# A helical minibinder against a Knr4/Smi1-like domain

The site on this Knr4/Smi1-like domain-containing protein posed a mixed chemical problem. Loops rich in carboxylates and exposed backbone lay beside aromatic side chains, so a binder had to cover nonpolar surface while replacing the water it displaced from polar groups. All structures and outcomes here were computed, and none came from a measurement.

Target sequence: MKPLSTERLPKDFWYPTGYIRVLESGLVDLEPWKILDAEQVEFHREGLALRYPARRLLPFANRQDMDDIACWDLERGNQPVVIIHDYASPGWESRGEFADFYSWLREAVEDFIIFDQV

Starting binder, 73 residues: RKFEEKRKMIEIRKKFKDVLFKGGPDARKQMDAFIEEFKETFEEIKDELDEEDVKEYESQLRNMERWKEEASQ

This is the structural model for those sequences.
């Protein structure tokens, strides 16, 4: 799978090395979470920009069992991740925050383990 | 039984998203069909679901319609 190409990223953003490592390892399907490919990133980025114009978001994963999207929160820099519940009323969309990609990944692995047990 | 139907609803959404992102001349018809299948499966178990689950699936159904319309632009 290929991420959104670097020339399409914001000028001051670069992928965390952990994200690249996850992609290169093929660790992209942690049901219910799925790492987005470039087309899916663009689709969600465009929709999120329309619905939440006060935010600067770069999506990288979504949940298949609900409409949560994991995004880098570009207003806060290269590291922070915010979970957006898509189509929530503006101001009510945040479902959680993580300090960085690996912090999110730890929770995504827990979600994957728990999901198998239902 | 309802666990199987909840799983089926997730699989329907995965298929819907595959069509949504890939596009093509029949994409809208295919998305409409997956939305209807999702709704039918939801109605089969709706009486067995708690209020929170009902609200979640109703929201997902609305969002599938919204994404379908976004893709048509």
């Amino acid at each position: 799978m290929k991420p959104l190409s670097t020339e399409r990223l914001p000028k001051d953003f670069w992928y965390p090395t952990g994200y690249i490592r996850v992609l290169e390892s093929g660790l992209v399907d942690l049901e219910p979470w799925k790492i987005l490919d470039a087309e899916q990133v663009e689709f969600h980025r465009e929709g999120l920009a329309l619905r939440y114009p006060a935010r600067r978001l770069l999506p990288f994963a979504n949940r298949q069992d609900m409409d949560d999207i994991a995004c880098w929160d570009l207003e806060r820099g290269n590291q922070p991740v915010v979970i957006i519940h898509d189509y929530a009323s503006p101001g009510w969309e945040s479902r959680g925050e993580f300090a960085d990609f690996y912090s999110w990944l730890r929770e995504a692995v827990e979600d994957f383990i728990i999901f198998d047990q239902v | 039984r309802k666990f199987e139907e909840k799983r089926k609803m997730i699989e329907i959404r995965k298929k819907f998203k595959d069509v949504l992102f890939k596009g093509g001349p029949d994409a809208r018809k295919q998305m409409d069909a997956f939305i209807e299948e999702f709704k039918e499966t939801f109605e089969e178990i709706k009486d067995e679901l708690d209020e929170e689950d009902v609200k979640e699936y109703e929201s997902q159904l609305r969002n599938m319609e919204r994404w379908k319309e976004e893709a048509s632009q």

Binder helix 1 ran past target E31 and the R63–D67 stretch toward F43, while helix 3 faced target D67, Y87 and R51. Each design was made from the best one so far, called the baseline. Target residues are labelled as such, and all others belong to the binder.

## Helix 1 along the acidic loop

Incorporating R13G+K17G was predicted to reduce affinity sharply. R13 had formed a salt bridge with target D67 and a hydrogen bond to the backbone of target Q64, while K17 had bonded to the backbone of target R63. The variant could not be placed reliably. Lost polar contacts or a helix loosened by glycine could have been responsible, and the starting design remained the baseline.

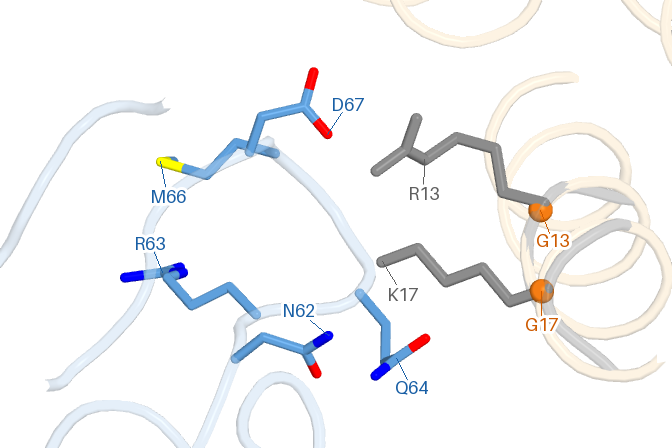
R13G+K17G laid onto the earlier design's pose near target R63, Q64 and D67, with old side chains gray, new ones orange and target residues blue. Each close-up shows one of several predicted models, with close polar atoms joined by dashes; the text counts only contacts that most of the models share.

## The aromatic surface around target F43 and Y87

An aromatic swap in helix 3, W67Y, greatly strengthened predicted binding. Tryptophan had rested against target F43, D67 and Y87. Tyrosine kept target F43 and Y87, reached target H44 and hydrogen-bonded to target D86, suggesting that a smaller ring with a hydroxyl suited this partly polar surface. Elsewhere, F3 met target V118 and R13 met target M66. W67Y was carried forward.

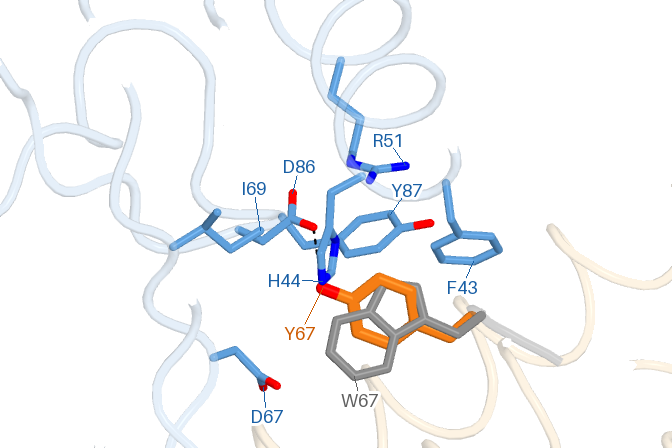
W67Y among target F43, H44, D86 and Y87.

Next to the baseline, the S59K variant was predicted to bind about equally well. Serine had only grazed target D67, whereas lysine reached target H85 with a hydrogen bond. That bond may have just repaid the cost of restraining a flexible side chain, and the mutation was not kept.

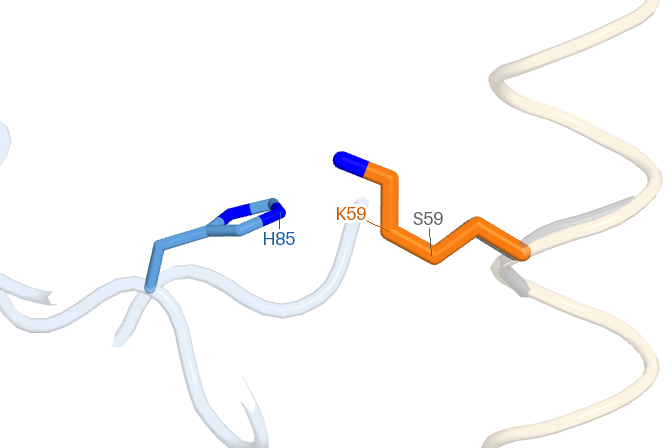
S59K beside target H85.

For L20W+Y67N, the computed effect on binding was roughly neutral. Asparagine gave up the tyrosine's packing and its bond to target D86, bonding to target Y87 instead. W20 kept leucine's contact with target F43 and added target H44, while K17 traded the backbone of target R63 for a salt bridge with target D67. The larger ring at 20 may have offset the ring lost at 67, but neither mutation was tested alone. The baseline stood.

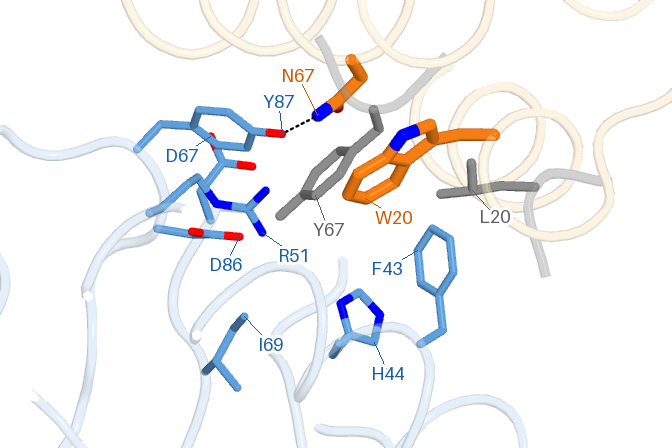
L20W+Y67N around target F43, H44, D86 and Y87.

## The target's C-terminal tail and Y87

The next design was F3R+R66G, and the prediction was enhanced binding. R3 preserved phenylalanine's contact with target V118 and added a hydrogen bond to the backbone of target Q117. Where R66 had leaned on target Y87, G66 bonded to it through the backbone, and E70 gained packing against target F43. Either a polar partner for the tail or a closer approach of helix 3 could have helped. Both mutations entered the baseline.

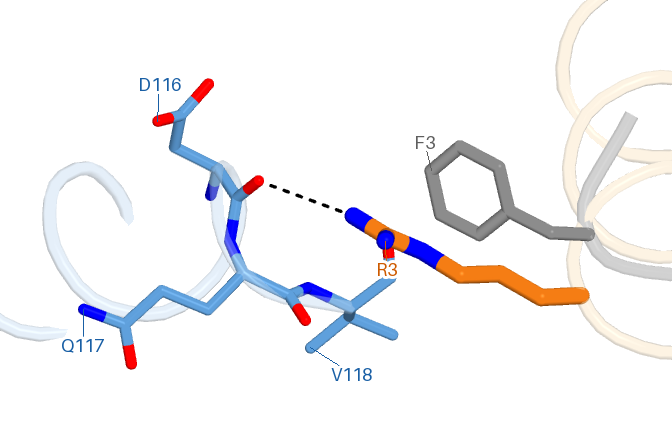
F3R beside target D116, Q117 and V118.

## Target E31 and the F43 helix

Per the model, K14Q+Y67L probably impaired recognition severely. The pair removed the charge through which K14 paired with target E31, along with the ring and hydroxyl that Y67 had set against target F43, H44, Y87 and D86. No dependable binding geometry emerged, so the damage could not be divided between them. Neither was kept.

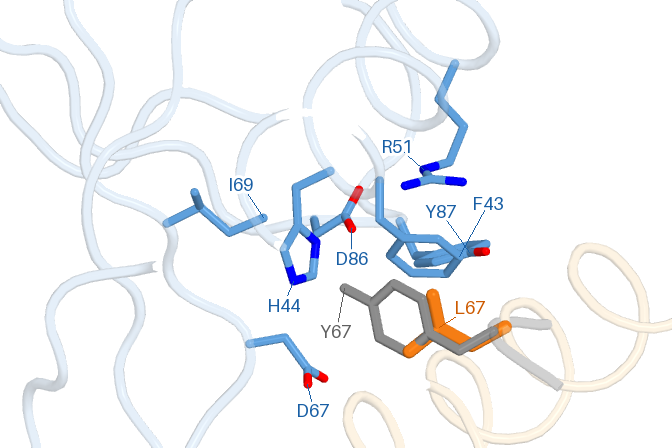
Y67L near target F43, H44, D86 and Y87.

Introducing E11R+F21L was expected to lower affinity. E11 had sat near the like charge of target E31, but arginine found no lasting partner in its place. Leucine retained target Q40 and F43 while losing phenylalanine's contact with target H44. The R7 salt bridge to target E31 and the G66 bond to target Y87 also disappeared. These losses apparently outweighed any relief of repulsion, and the pair was dropped.

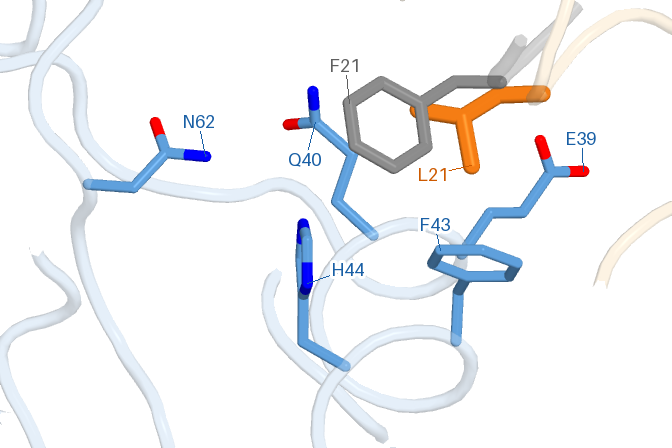
F21L against target Q40, F43 and H44.

A double mutation in helix 1, E5K+L20M, strengthened modelled binding. Position 5 had no persistent contact with the target before or after, and methionine lay against target F43 as leucine had. R13 gained packing against target D65. The contacts explained little, although a more adaptable side chain at 20 or added positive charge facing an acidic target might have contributed. Both mutations were carried forward.

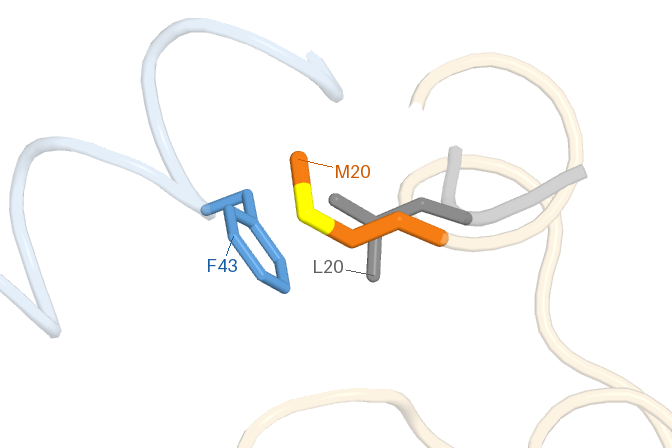
L20M against target F43.

Compared with this new baseline, F21Q was predicted to bind far worse. Phenylalanine had spanned target Q40, F43 and H44. Glutamine hydrogen-bonded to target D37 and Q40 but left both target rings, so polar bonds seemed a poor substitute for aromatic packing here. That reading also fitted the earlier design containing F21L. F21 stayed.

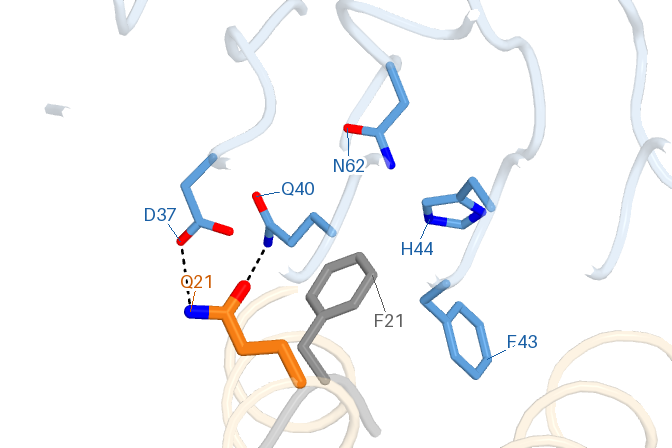
F21Q near target D37, Q40, F43 and H44.

## Polar contacts at target E31, R51 and D67

For binding, R7M+N63Q was computed to be strongly unfavorable. Methionine lost the R7 salt bridge to target E31 and made no stable contact of its own. Q63 still lay against target D67 and Y87 but lacked asparagine's hydrogen bond to the aspartate, perhaps because the extra methylene misplaced the amide. Either loss could have mattered, and the baseline was unchanged.

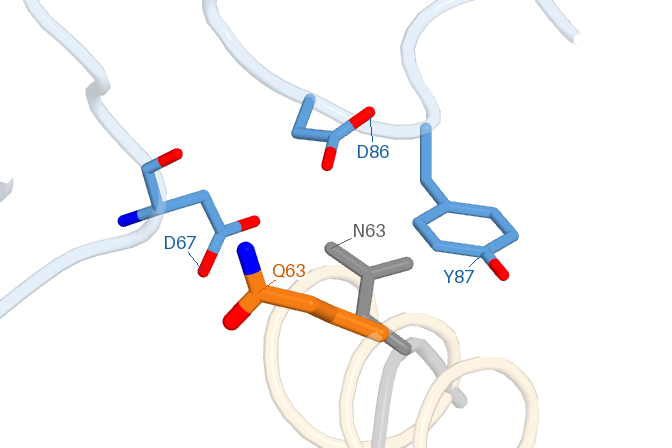
N63Q beside target D67, D86 and Y87.

K14E+E70D came next, and the predicted call was much weaker binding. Reversing the charge at 14 replaced the salt bridge to target E31 with one to target K34, while neighboring R13 lost its packing against target D65 and M66. D70 kept glutamate's contacts with target F43, R51 and Y87. The contacts thus pointed toward position 14, though a cost from the shorter acid could not be excluded. Both mutations were discarded.

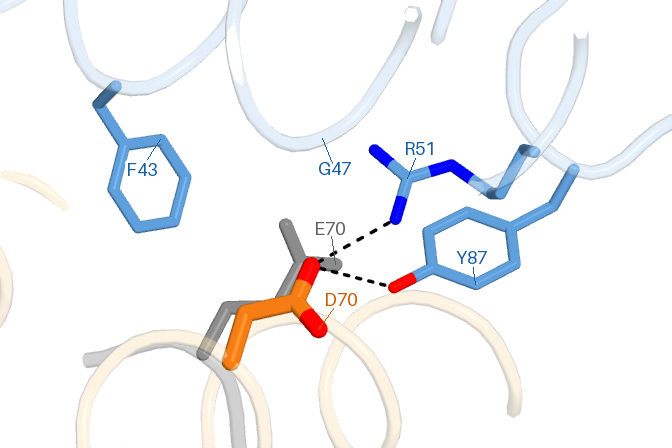
E70D among target F43, R51 and Y87.

According to the model, N63W+E70F probably caused a large loss of recognition. Bulky rings replaced the amide bonded to target D67 and the carboxylate that engaged target R51 and Y87. The binder no longer had a trustworthy placement, so crowding and unsatisfied polar groups remained only plausible causes. The baseline held.

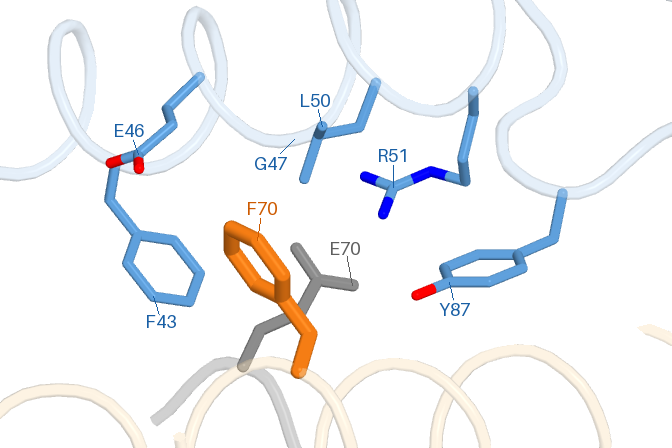
E70F near target F43, R51 and Y87.

Incorporating E11F+E70R was predicted to reduce affinity. F11 removed the acid near target E31 without engaging the target itself. R70 found target E46 and G47, but gave up target F43 and Y87 and put a positive charge beside target R51, formerly its position's salt-bridge partner. The new bridge to target E46 may have compensated only partly, and the pair was not kept.

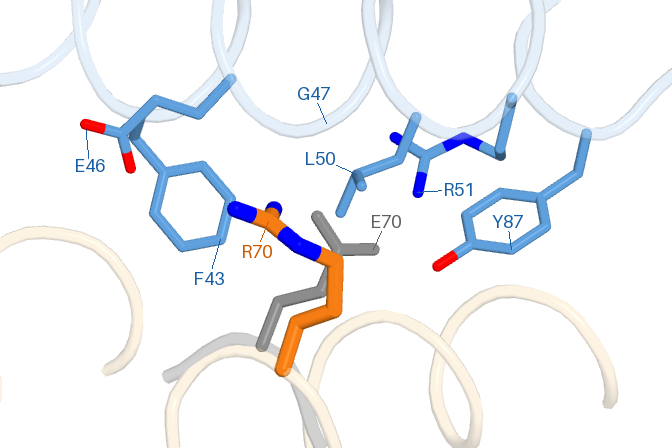
E70R near target E46, G47 and R51.

## Target D65 and F115

Two polar replacements in helix 1, I10N+K14T, greatly weakened predicted binding. Isoleucine had touched target D65 and F115, whereas asparagine kept only the aspartate. Threonine hydrogen-bonded to target Q64 but could not reproduce lysine's salt bridge to target E31. Lost nonpolar cover and lost charge pairing were both likely costs, and I10 and K14 stayed.

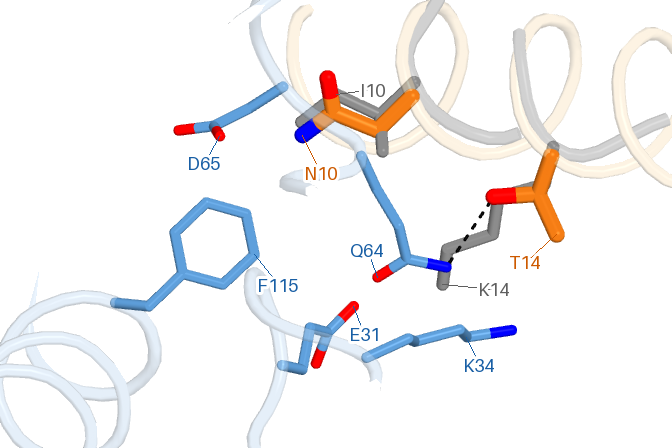
I10N+K14T near target E31, Q64, D65 and F115.

## Helix 3 beside target D86 and Y87

Against the baseline, G66L+Y67M bound far worse in the prediction. Leucine replaced glycine's backbone bond to target Y87 with side-chain packing. Methionine also touched target Y87 but lost target F43, H44 and D86. Across the interface, R13 lost its bonds to the backbone of target Q64 and M66, suggesting that the binder had shifted. Neither mutation was retained.

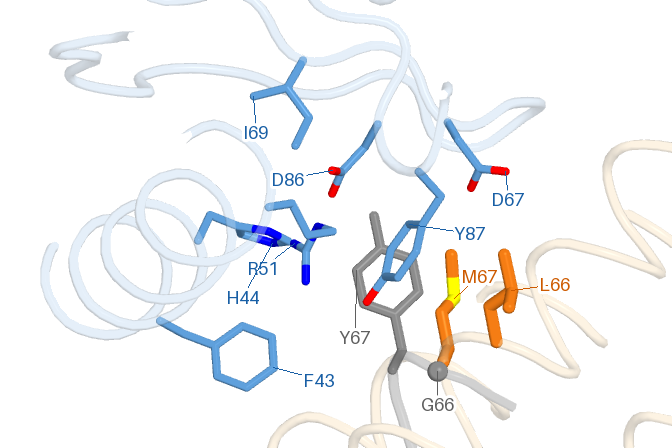
G66L+Y67M around target F43, H44, D86 and Y87.

The modelled effect of F34K+Y67K on binding was strongly unfavorable. K67 formed a salt bridge with target D67 and touched target Y87, but abandoned target F43, H44 and D86. The G66 bond to target Y87 also went. Position 34, in helix 2, had no sustained target contact with either side chain, although lysine there might have disturbed the binder's own fold. The baseline remained.

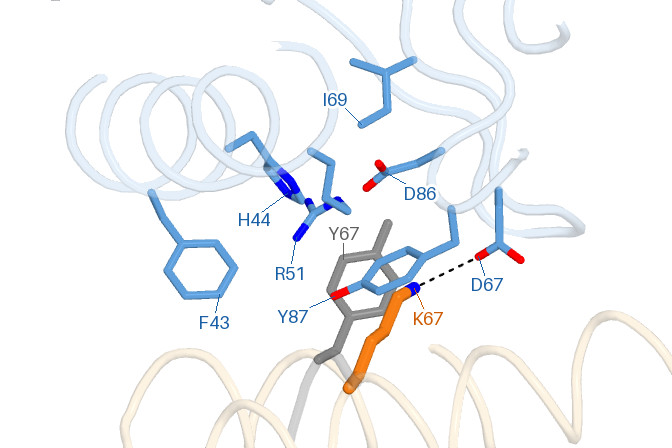
Y67K among target F43, D67, D86 and Y87.

## The whole interface

The best design carried F3R+E5K+L20M+R66G+W67Y and was predicted to bind far better than the start, with a confidently modelled interface.

Final sequence: RKREKKRKMIEIRKKFKDVMFKGGPDARKQMDAFIEEFKETFEEIKDELDEEDVKEYESQLRNMEGYKEEASQ

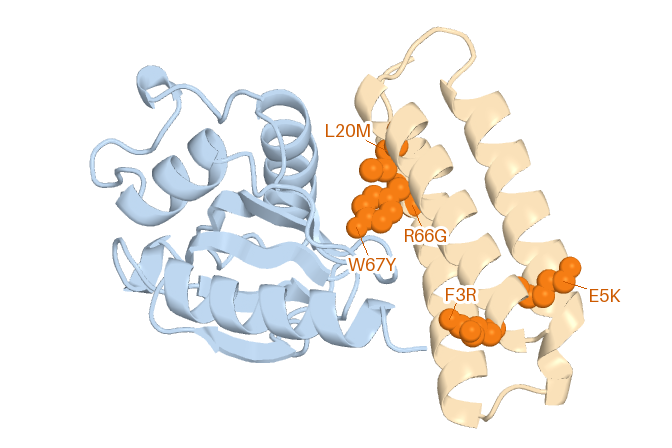
The final complex, with the target pale blue, the binder pale orange and side chains that differ from the start as orange spheres.

On helix 1, the predictions favored basic side chains: R7 and K14 at target E31, R13 at target D67 and the nearby backbone, K17 at the backbone of target R63, and R3 at the tail. They also favored nonpolar cover, with I10 on target F115, M20 on target F43, and an aromatic F21 across target F43 and H44.

On helix 3, they favored tyrosine at 67 for both ring packing and a bond to target D86, a short amide at 63, glycine at 66 and glutamate at 70 facing target R51. Q60 bonded to the backbone of target D65 but was never varied. The preferences for Y67 and F21 rested on single mutations, while the others were inferred from pairs.

The predictions argued against glycine at 13 and 17, removing the positive charges around target E31, and putting bulky rings at 63 and 70 or a positive charge beside target R51. Replacing Y67 was tolerated only in the design that paired asparagine with W20. New hydrogen bonds or salt bridges did not improve predicted binding when they came at the expense of packing against target F43 and H44.